The target is a DNA-binding MarR family transcriptional regulator from Streptosporangiales.

Target sequence: MTEERAGPGAVDDGAAAAALAEEDIDAGRLRVVVVRLGRLLRRSDTPLLTPTQMSALVAVESAGPMRLGDLAAHEGITPSTLTRLVTSLEESGYVRRQTDPRDARSSRVSITDSGRLLLDRVRRDITELLQRRIARLPAEQRRALNASLPALEAVATMDLPDPRP

Starting minibinder sequence: PRRPMTRRERREYELMARRFRLHSRRYREARRRADDDDDDEEALRRALRDLLISLFFLFYFFGGDALEDVLSQ

The two are predicted to dock like this:
């Protein structure tokens, strides 16, 4: 056949769809990068709180005053485990307990100013670790990373639609 | 390579992994309710927030290897 194929080029709908599928689906690489970043973010200077204690403290900061039973349910632990956990946090000054004025048989747990300062320090330490590494990137890469943040935030908070009607 | 966890570290890991599975289940429930009732959007946002915080805690305290183990189950 001496004819020149005058039909659509290699970059029409079929090639474009393949390219989009290939370049849009690099979730495996993203997962690997996220795993490596986690190793870098390992805190080394918070020896006073266990992961479970820190989790409860963040929950109370985020939700405000919580009944002990609700906090235990939120954290997926038994009431007895939570009671020991809250007692330890209270002894360290990071939370306080108050009787619920509407129900004298229940207590609410709230974060103290000292607890907020602890969490703020942890957040600052993480941010500083990231900033030290980001500062060593070429300016072009720093701009690209910053420009990607809205997409990463959207992925992290996105509601996935159910394909049903 | 991953070094062995102490008994204390393993107990903390198991509590955090259970917490992640709890919030995963709650997110799926909230998702289903939001599909049936448009007024449940705020509950869905809270469930998603709790799930992401639970992922962050596995990540921060136990590293990305722990997160990968939990997600691959």
């Amino acid at each position: 056949m001496t004819e020149e194929r005058a039909g659509p080029g290699a970059v029409d709908d079929g090639a474009a769809a393949a390219a989009l599928a290939e370049e849009d689906i690099d979730a495996g690489r993203l997962r690997v990068v996220v795993v490596r970043l986690g190793r870098l973010l390992r805190r080394s200077d918070t020896p006073l709180l266990t992961p479970t204690q820190m989790s409860a403290l963040v929950a109370v900061e985020s939700a405000g005053p919580m009944r002990l039973g609700d906090l235990a349910a939120h954290e997926g632990i038994t009431p007895s485990t939570l009671t020991r956990l809250v007692t330890s946090l209270e002894e360290s000054g990071y939370v306080r307990r108050q009787t619920d004025p509407r129900d004298a048989r229940s207590s609410r747990v709230s974060i103290t100013d000292s607890g907020r300062l602890l969490l703020d320090r942890v957040r600052r330490d993480i941010t500083e670790l990231l900033q030290r590494r980001i500062a060593r990137l070429p300016a072009e890469q720093r701009r690209a990373l910053n420009a990607s943040l809205p997409a990463l935030e959207a992925v992290a908070t996105m509601d996935l639609p159910d394909p049903r009607p | 390579p991953r070094r062995p966890m102490t008994r204390r570290e393993r107990r903390e890991y198991e509590l955090m992994a259970r917490r992640f599975r709890l919030h995963s289940r709650r997110y799926r429930e909230a998702r289903r309710r939001a599909d049936d009732d448009d007024d449940d959007e705020e509950a869905l946002r809270r469930a998603l927030r709790d799930l992401l915080i639970s992922l962050f805690f596995l990540f921060y305290f136990f590293g990305g290897d722990a997160l990968e183990d939990v997600l691959s189950q």

All structures and binding effects described here are model predictions, and experiments might show something different.

What happens with L48I/I53L/F62N, given that the binder's L48 rests on target T157, its I53 grazes target V58, and its F62 lies against target P51?

The variant underperforms in silico, so the starting design remains the parent sequence, the best so far and the basis for the next round. No reliable binding pose emerges. Replacing an aromatic ring with a small polar amide is the most drastic change, but the three swaps cannot be judged separately.

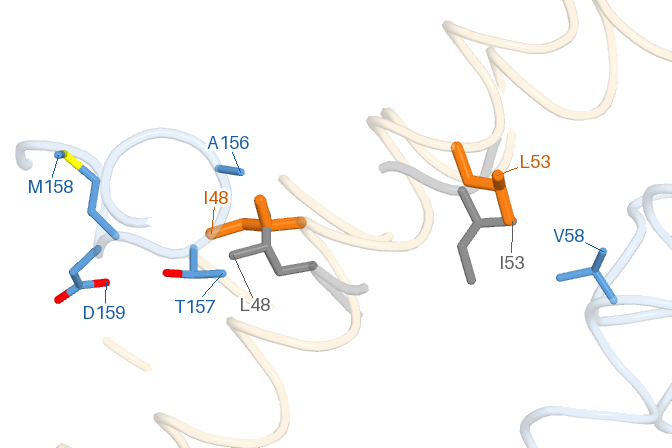
L48I and I53L near target V58 and T157, with old side chains gray, new ones orange and target residues blue. Here and below, any dashes link polar atoms that lie close in one sampled model; some don't hold up in repeat predictions, and the text doesn't count them.

The binder's Y60 sits against target I126. How does the larger ring of Y60W fare?

Predicted affinity falls, and the swap is dropped. The binder's placement becomes uncertain, leaving no new contacts to interpret. Since this swap comes alone, a reasonable inference is that tryptophan's double ring is too bulky or awkwardly shaped for this site.

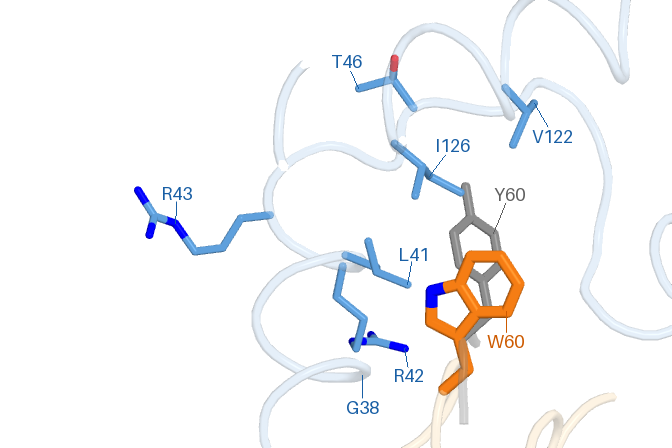
Y60W among target L41, R42, V122 and I126.

Binder L22 only brushes target residues A73 to G76, while binder F59 nestles against target V34, V35, L37 and G38. What does L22Y/F59V do?

The pair is inferior by the score and is discarded. There is no trustworthy pose, but valine probably cannot cover the hydrophobic patch that phenylalanine spans, where the target's glycine leaves room for a ring. L22Y may also contribute.

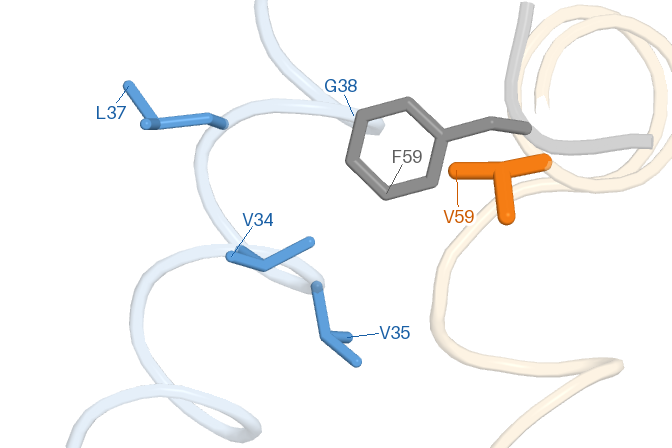
F59V overlaid on the parent sequence's pose, beside target V34, V35, L37 and G38.

What comes of F61Y, which adds a hydroxyl to a binder ring touching target P51 and M54?

Predicted affinity is about the same, so the parent sequence stays. Y61 keeps the contact with target P51 but not M54. Elsewhere, binder Y60 gains a hydrogen bond to target D45, and binder L48 leaves target T157. These gains and losses may cancel.

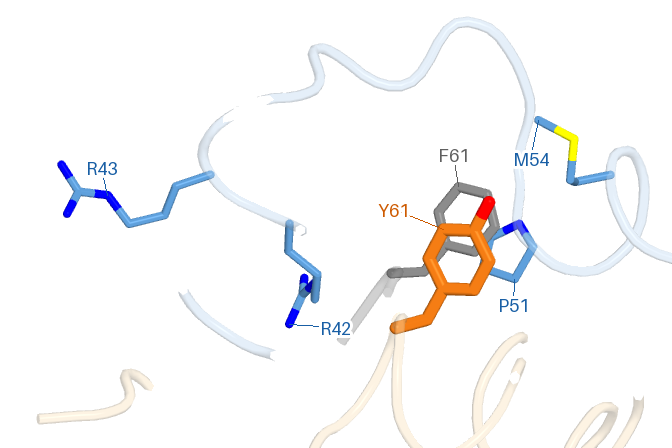
F61Y with target R42, R43, P51 and M54.

Binder L15 lies at the fringe of target T52 and I77. Does L15R change anything?

The variant is level with the parent sequence by the score and is not kept. The arginine settles against target T52 but also brings its positive charge near target R84, so repulsion may offset the added contact.

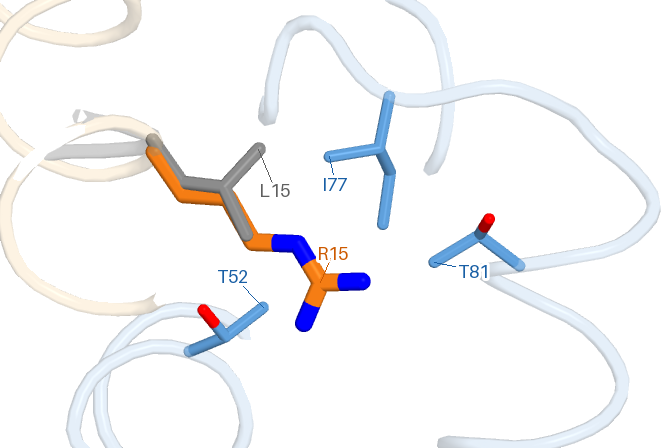
L15R near target T52, I77 and T81.

In the binder, R18 skims target G76, F57 covers target M54, S55 and V58, and Y60 meets target I126. What is the effect of R18S/F57D/Y60F?

This set is predicted to destabilize the complex and is rejected. No dependable structure is available. F57D is the leading suspect, because burying a carboxylate against methionine and valine is usually costly, though this round does not isolate it.

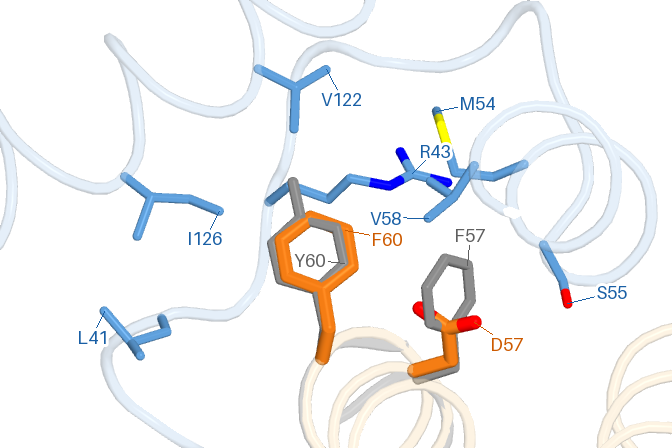
Y60F and F57D superimposed on the parent sequence's pose, with target M54, S55, V58 and I126.

Binder R26 donates a hydrogen bond to the backbone of target A73. How does R26L compare?

It performs about equally in silico, and R26 stays. A leucine side chain cannot make that bond, which suggests the bond contributes little. The variant's pose is uncertain, however, so the inference is tentative.

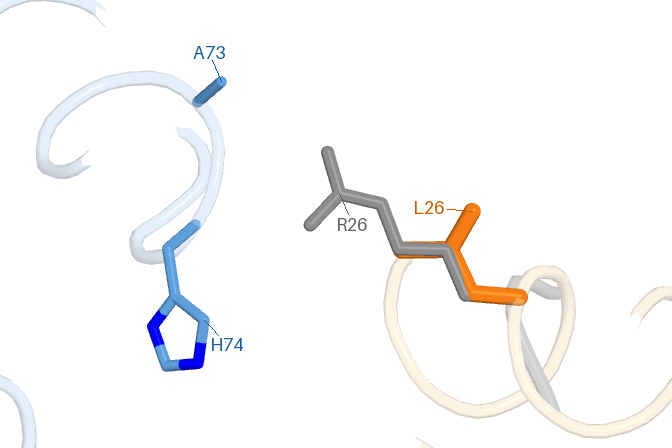
R26L placed on the parent sequence's pose, next to target A73 and H74.

What about M16Q/R19Q/Y60V? Binder M16 touches target P51, T52 and S55; binder R19 has a hydrogen bond to target S55 and a salt bridge to target E75; and binder Y60 contacts target I126.

Predicted affinity decreases, and none of the swaps is retained. The binder cannot be placed reliably. Reduced nonpolar contact at positions 16 and 60 is one plausible cause and the lost charge at 19 another, but their shares are unknown.

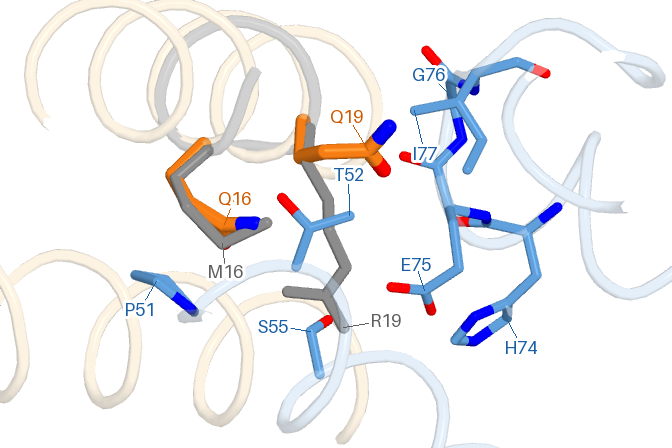
R19Q and M16Q overlaid on the parent sequence's pose, facing target P51, T52, S55 and E75.

Binder I53 makes only glancing contact with target V58. What follows when I53V shortens it by one carbon?

Predicted affinity holds steady, and the parent sequence is unchanged. Valine grazes target V58 just as isoleucine does, while binder F56 comes to rest on target I126. The extra carbon appears to matter little.

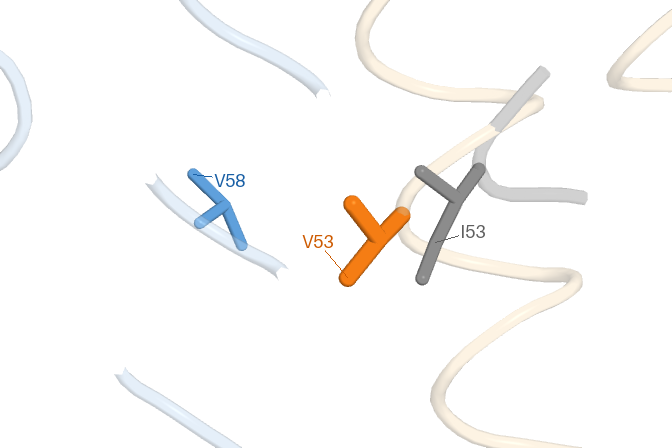
I53V opposite target V58.

Binder E12 lies against target T50 and P51 and hydrogen-bonds to both the backbone and side chain of target T52. Binder L22 skirts target A73 to G76. Where does E12Q/L22E lead?

It underperforms in silico and is set aside, without a credible pose. Neutral glutamine may accept hydrogen bonds less well than glutamate near the start of a target helix, where negative charge is generally favored. The new E22 could also repel target E75.

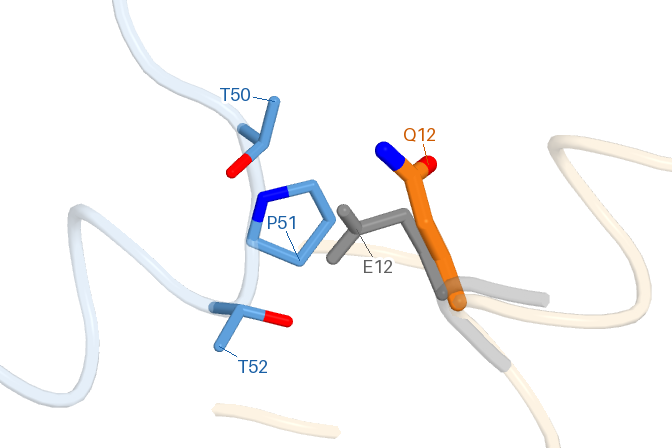
E12Q mapped onto the parent sequence's pose, with target T50, P51 and T52.

How does the complex respond to L22I/D50N/F56H? Binder D50 hydrogen-bonds to target H74, while binder L22 and F56 lightly touch the target's A73 to G76 stretch and I126, respectively.

Predicted affinity falls, so the parent sequence stands. The modelled arrangement is too uncertain to explain why. Asparagine might be a poorer partner for the target's histidine, or H56 too polar for its surroundings, and L22I cannot be excluded.

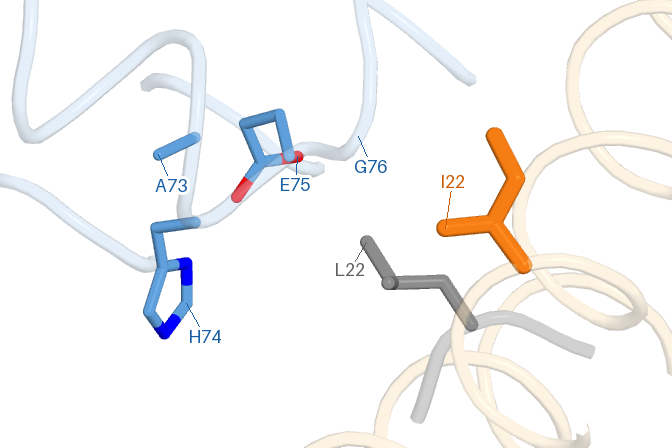
L22I alongside target A73, H74, E75 and G76.

With binder M16 on target P51, T52 and S55, and binder L48 on target T157, what results from M16L/L48K?

The score is essentially unchanged, and the pair is not adopted. Its contacts cannot be assigned with confidence. Leucine preserves nonpolar character at 16, and position 48 may tolerate a long, positively charged side chain, although opposing effects could also be cancelling.

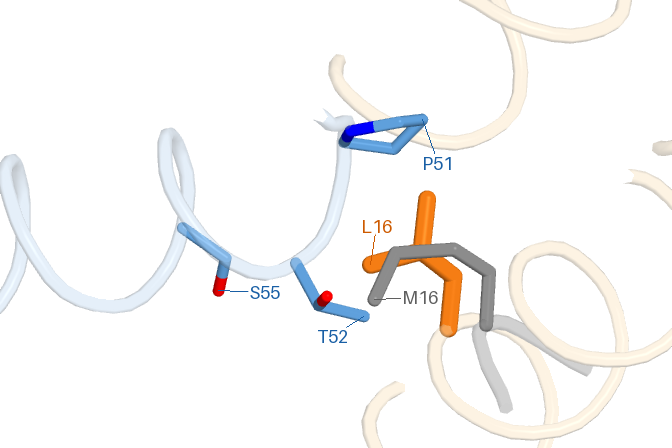
M16L beside target P51, T52 and S55.

Binder F57 presses against target M54, S55 and V58. What does F57L make of that site?

Predicted affinity rises, and this variant becomes the parent sequence. Leucine keeps target M54 and S55 while giving up V58. Binder Y27, F56 and F61 gain contacts with target T157, I126 and T50, respectively, and binder L52 loses target T157. A smaller side chain that is still hydrophobic seems to let neighboring residues settle more closely.

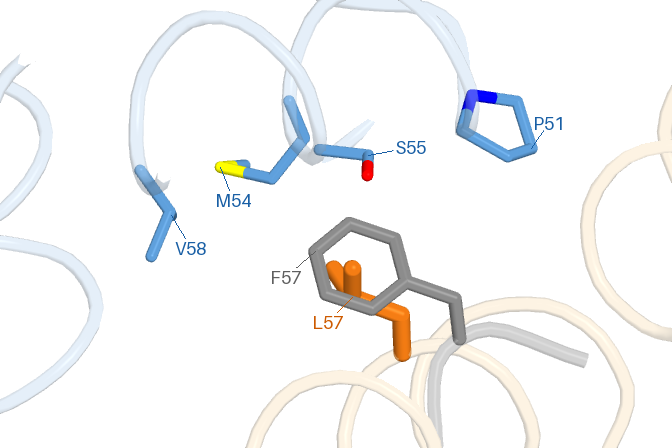
F57L with target P51, M54, S55 and V58.

In this parent sequence, Y60 touches target L41, V122 and I126, F61 touches target T50, P51 and M54, and E68 forms a salt bridge with target R31. How does Y60L/F61Y/E68L perform?

It outperforms the parent sequence in silico, and all three swaps carry forward. L60 retains target I126. Y61 keeps the ring's contacts, leans on target L49, and forms hydrogen bonds to that residue's backbone and, through its own backbone, to target R42. L68 gives up the salt bridge but lies against target R31 and V34. The new bonds and nonpolar contact plausibly outweigh the losses. No single swap earns the credit, and F61Y alone is neutral in the starting design.

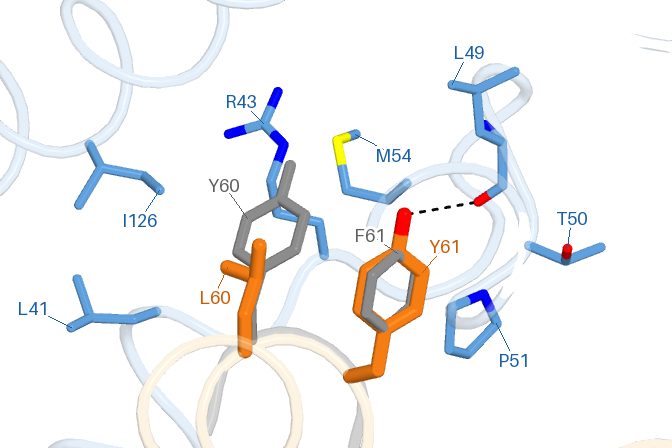
F61Y and Y60L amid target L41, L49, T50, P51, M54 and I126.

Binder R28 now has a salt bridge to target D159, and binder L60 rests on target I126. What is the verdict on R28Y/L60Q?

The pair is predicted to destabilize the complex and is left behind. Y28 still touches target D159 and hydrogen-bonds to its backbone, but the charge pairing is gone. Q60 hardly reaches target R42, V122 and I126. Either loss could be responsible, and a new contact between binder D65 and target V35 apparently does not compensate.

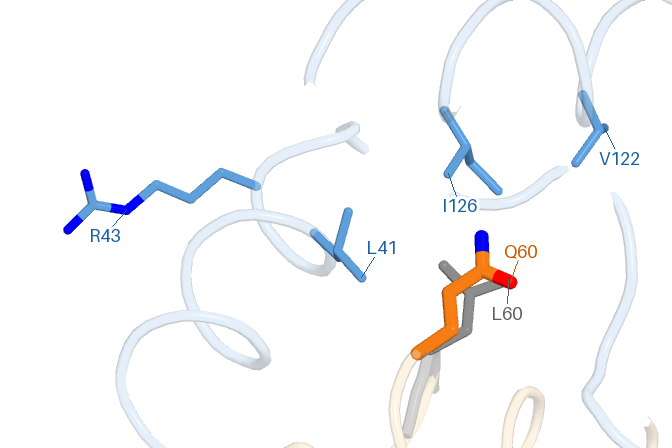
L60Q near target L41, R43, V122 and I126.

Binder I53 now sits against target V58, whereas binder L71 scarcely reaches target A156. Which way does I53L/L71A go?

Predicted affinity hardly moves, and the parent sequence is retained. L53 touches target S55 and V58, and A71 has no persistent contact. Among other shifts, binder R11 gains a hydrogen bond to target T81 but nears the like-charged target R84, while binder R19 and Y61 lose their bonds to target S55 and R42. The interface seems to rearrange without net benefit.

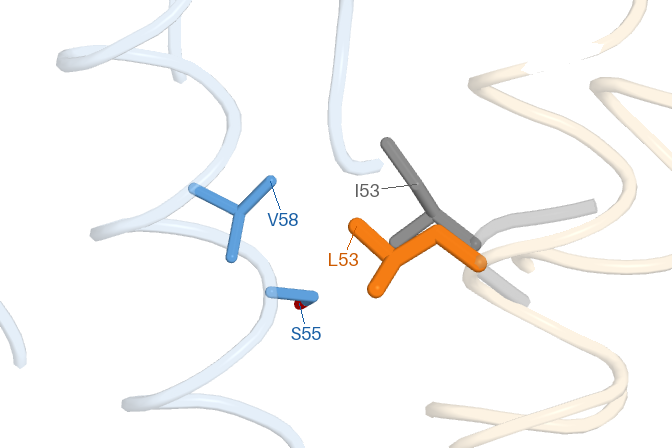
I53L facing target S55 and V58.

What should be expected of R19G/F62H, when binder R19 bonds to target S55 and E75, and binder F62 lies on target P51?

Predicted affinity falls sharply, and the variant is rejected. No convincing pose is found. Glycine removes the side chain that makes both polar links and tends to weaken helices, while histidine offers the proline a more polar ring. Both swaps may contribute.

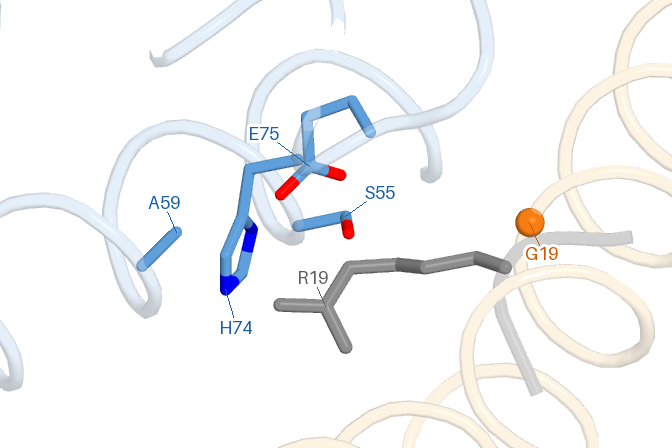
R19G with target S55, A59, H74 and E75.

Binder R8 has no lasting target contact, while binder R19 has its hydrogen bond to target S55 and salt bridge to target E75. How does R8K/R19Q turn out?

It roughly ties with the parent sequence in silico and is not taken up. Q19 hydrogen-bonds to both target residues. Binder R26 also gains a bond to the backbone of target H74, and binder R31 a salt bridge to target D159. Hydrogen bonding may therefore matter more than charge at 19, which shifts suspicion in the earlier M16Q/R19Q/Y60V round toward the other two swaps.

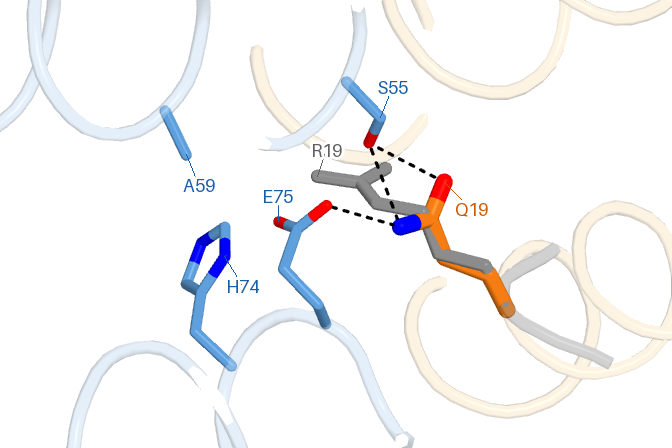
R19Q beside target S55, A59, H74 and E75.

Binder L48 contacts target T157, and binder R49 hydrogen-bonds to target S62. What does L48R/R49Y bring?

The variant is superior by the score, and both swaps are kept. R48 forms a salt bridge with target E153, and Y49 lies across target V58 and S62. Binder Y61 loses its bond to target R42 and its packing against target L49. The new charge pair and broader ring contact probably outweigh this, though neither swap is tested alone.

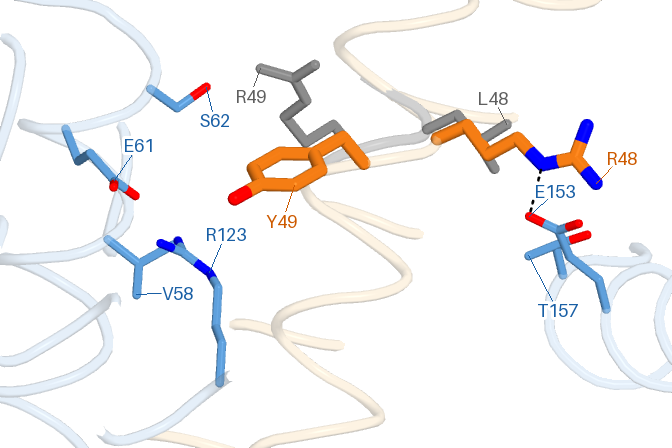
R49Y and L48R with target V58, S62, E153 and T157.

That variant is the best design overall and is far superior to the start by the score. It carries L48R/R49Y/F57L/Y60L/F61Y/E68L.

Final sequence: PRRPMTRRERREYELMARRFRLHSRRYREARRRADDDDDDEEALRRARYDLLISLFLLFLYFGGDALLDVLSQ

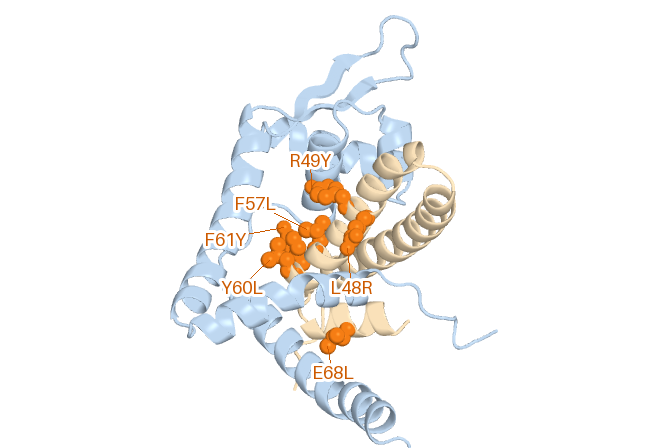
The whole final complex, with the target pale blue, the binder pale orange and side chains that differ from the start as orange spheres.

Against this target, the predictions favor a binder whose second helix presents a well-fitted hydrophobic face. Leucine suits binder position 57, against target M54 and S55, and position 60, against target L41 and I126. Aromatic rings appear to suit 59, on the target patch from V34 to L41, and 61 and 62, around target P51, with tyrosine at 61 also bonding to the backbone of target L49. The favored design adds arginine at 48 for target E153, tyrosine at 49 for target V58 and S62, and leucine at 68 for target R31 and V34. Of the retained swaps, only F57L shows a predicted gain on its own.

On the binder's first helix, the predictions favor keeping glutamate at 12 for target T52, a nonpolar side chain at 16 near target P51, and arginine or glutamine at 19 to link target S55 and E75. They disfavor tryptophan at 60. With less certainty, because these swaps come in groups, they also argue against glycine at 19, a small side chain at 59, and aspartate, glutamine, asparagine or histidine where tried on the hydrophobic face at 56, 57, 60 and 62.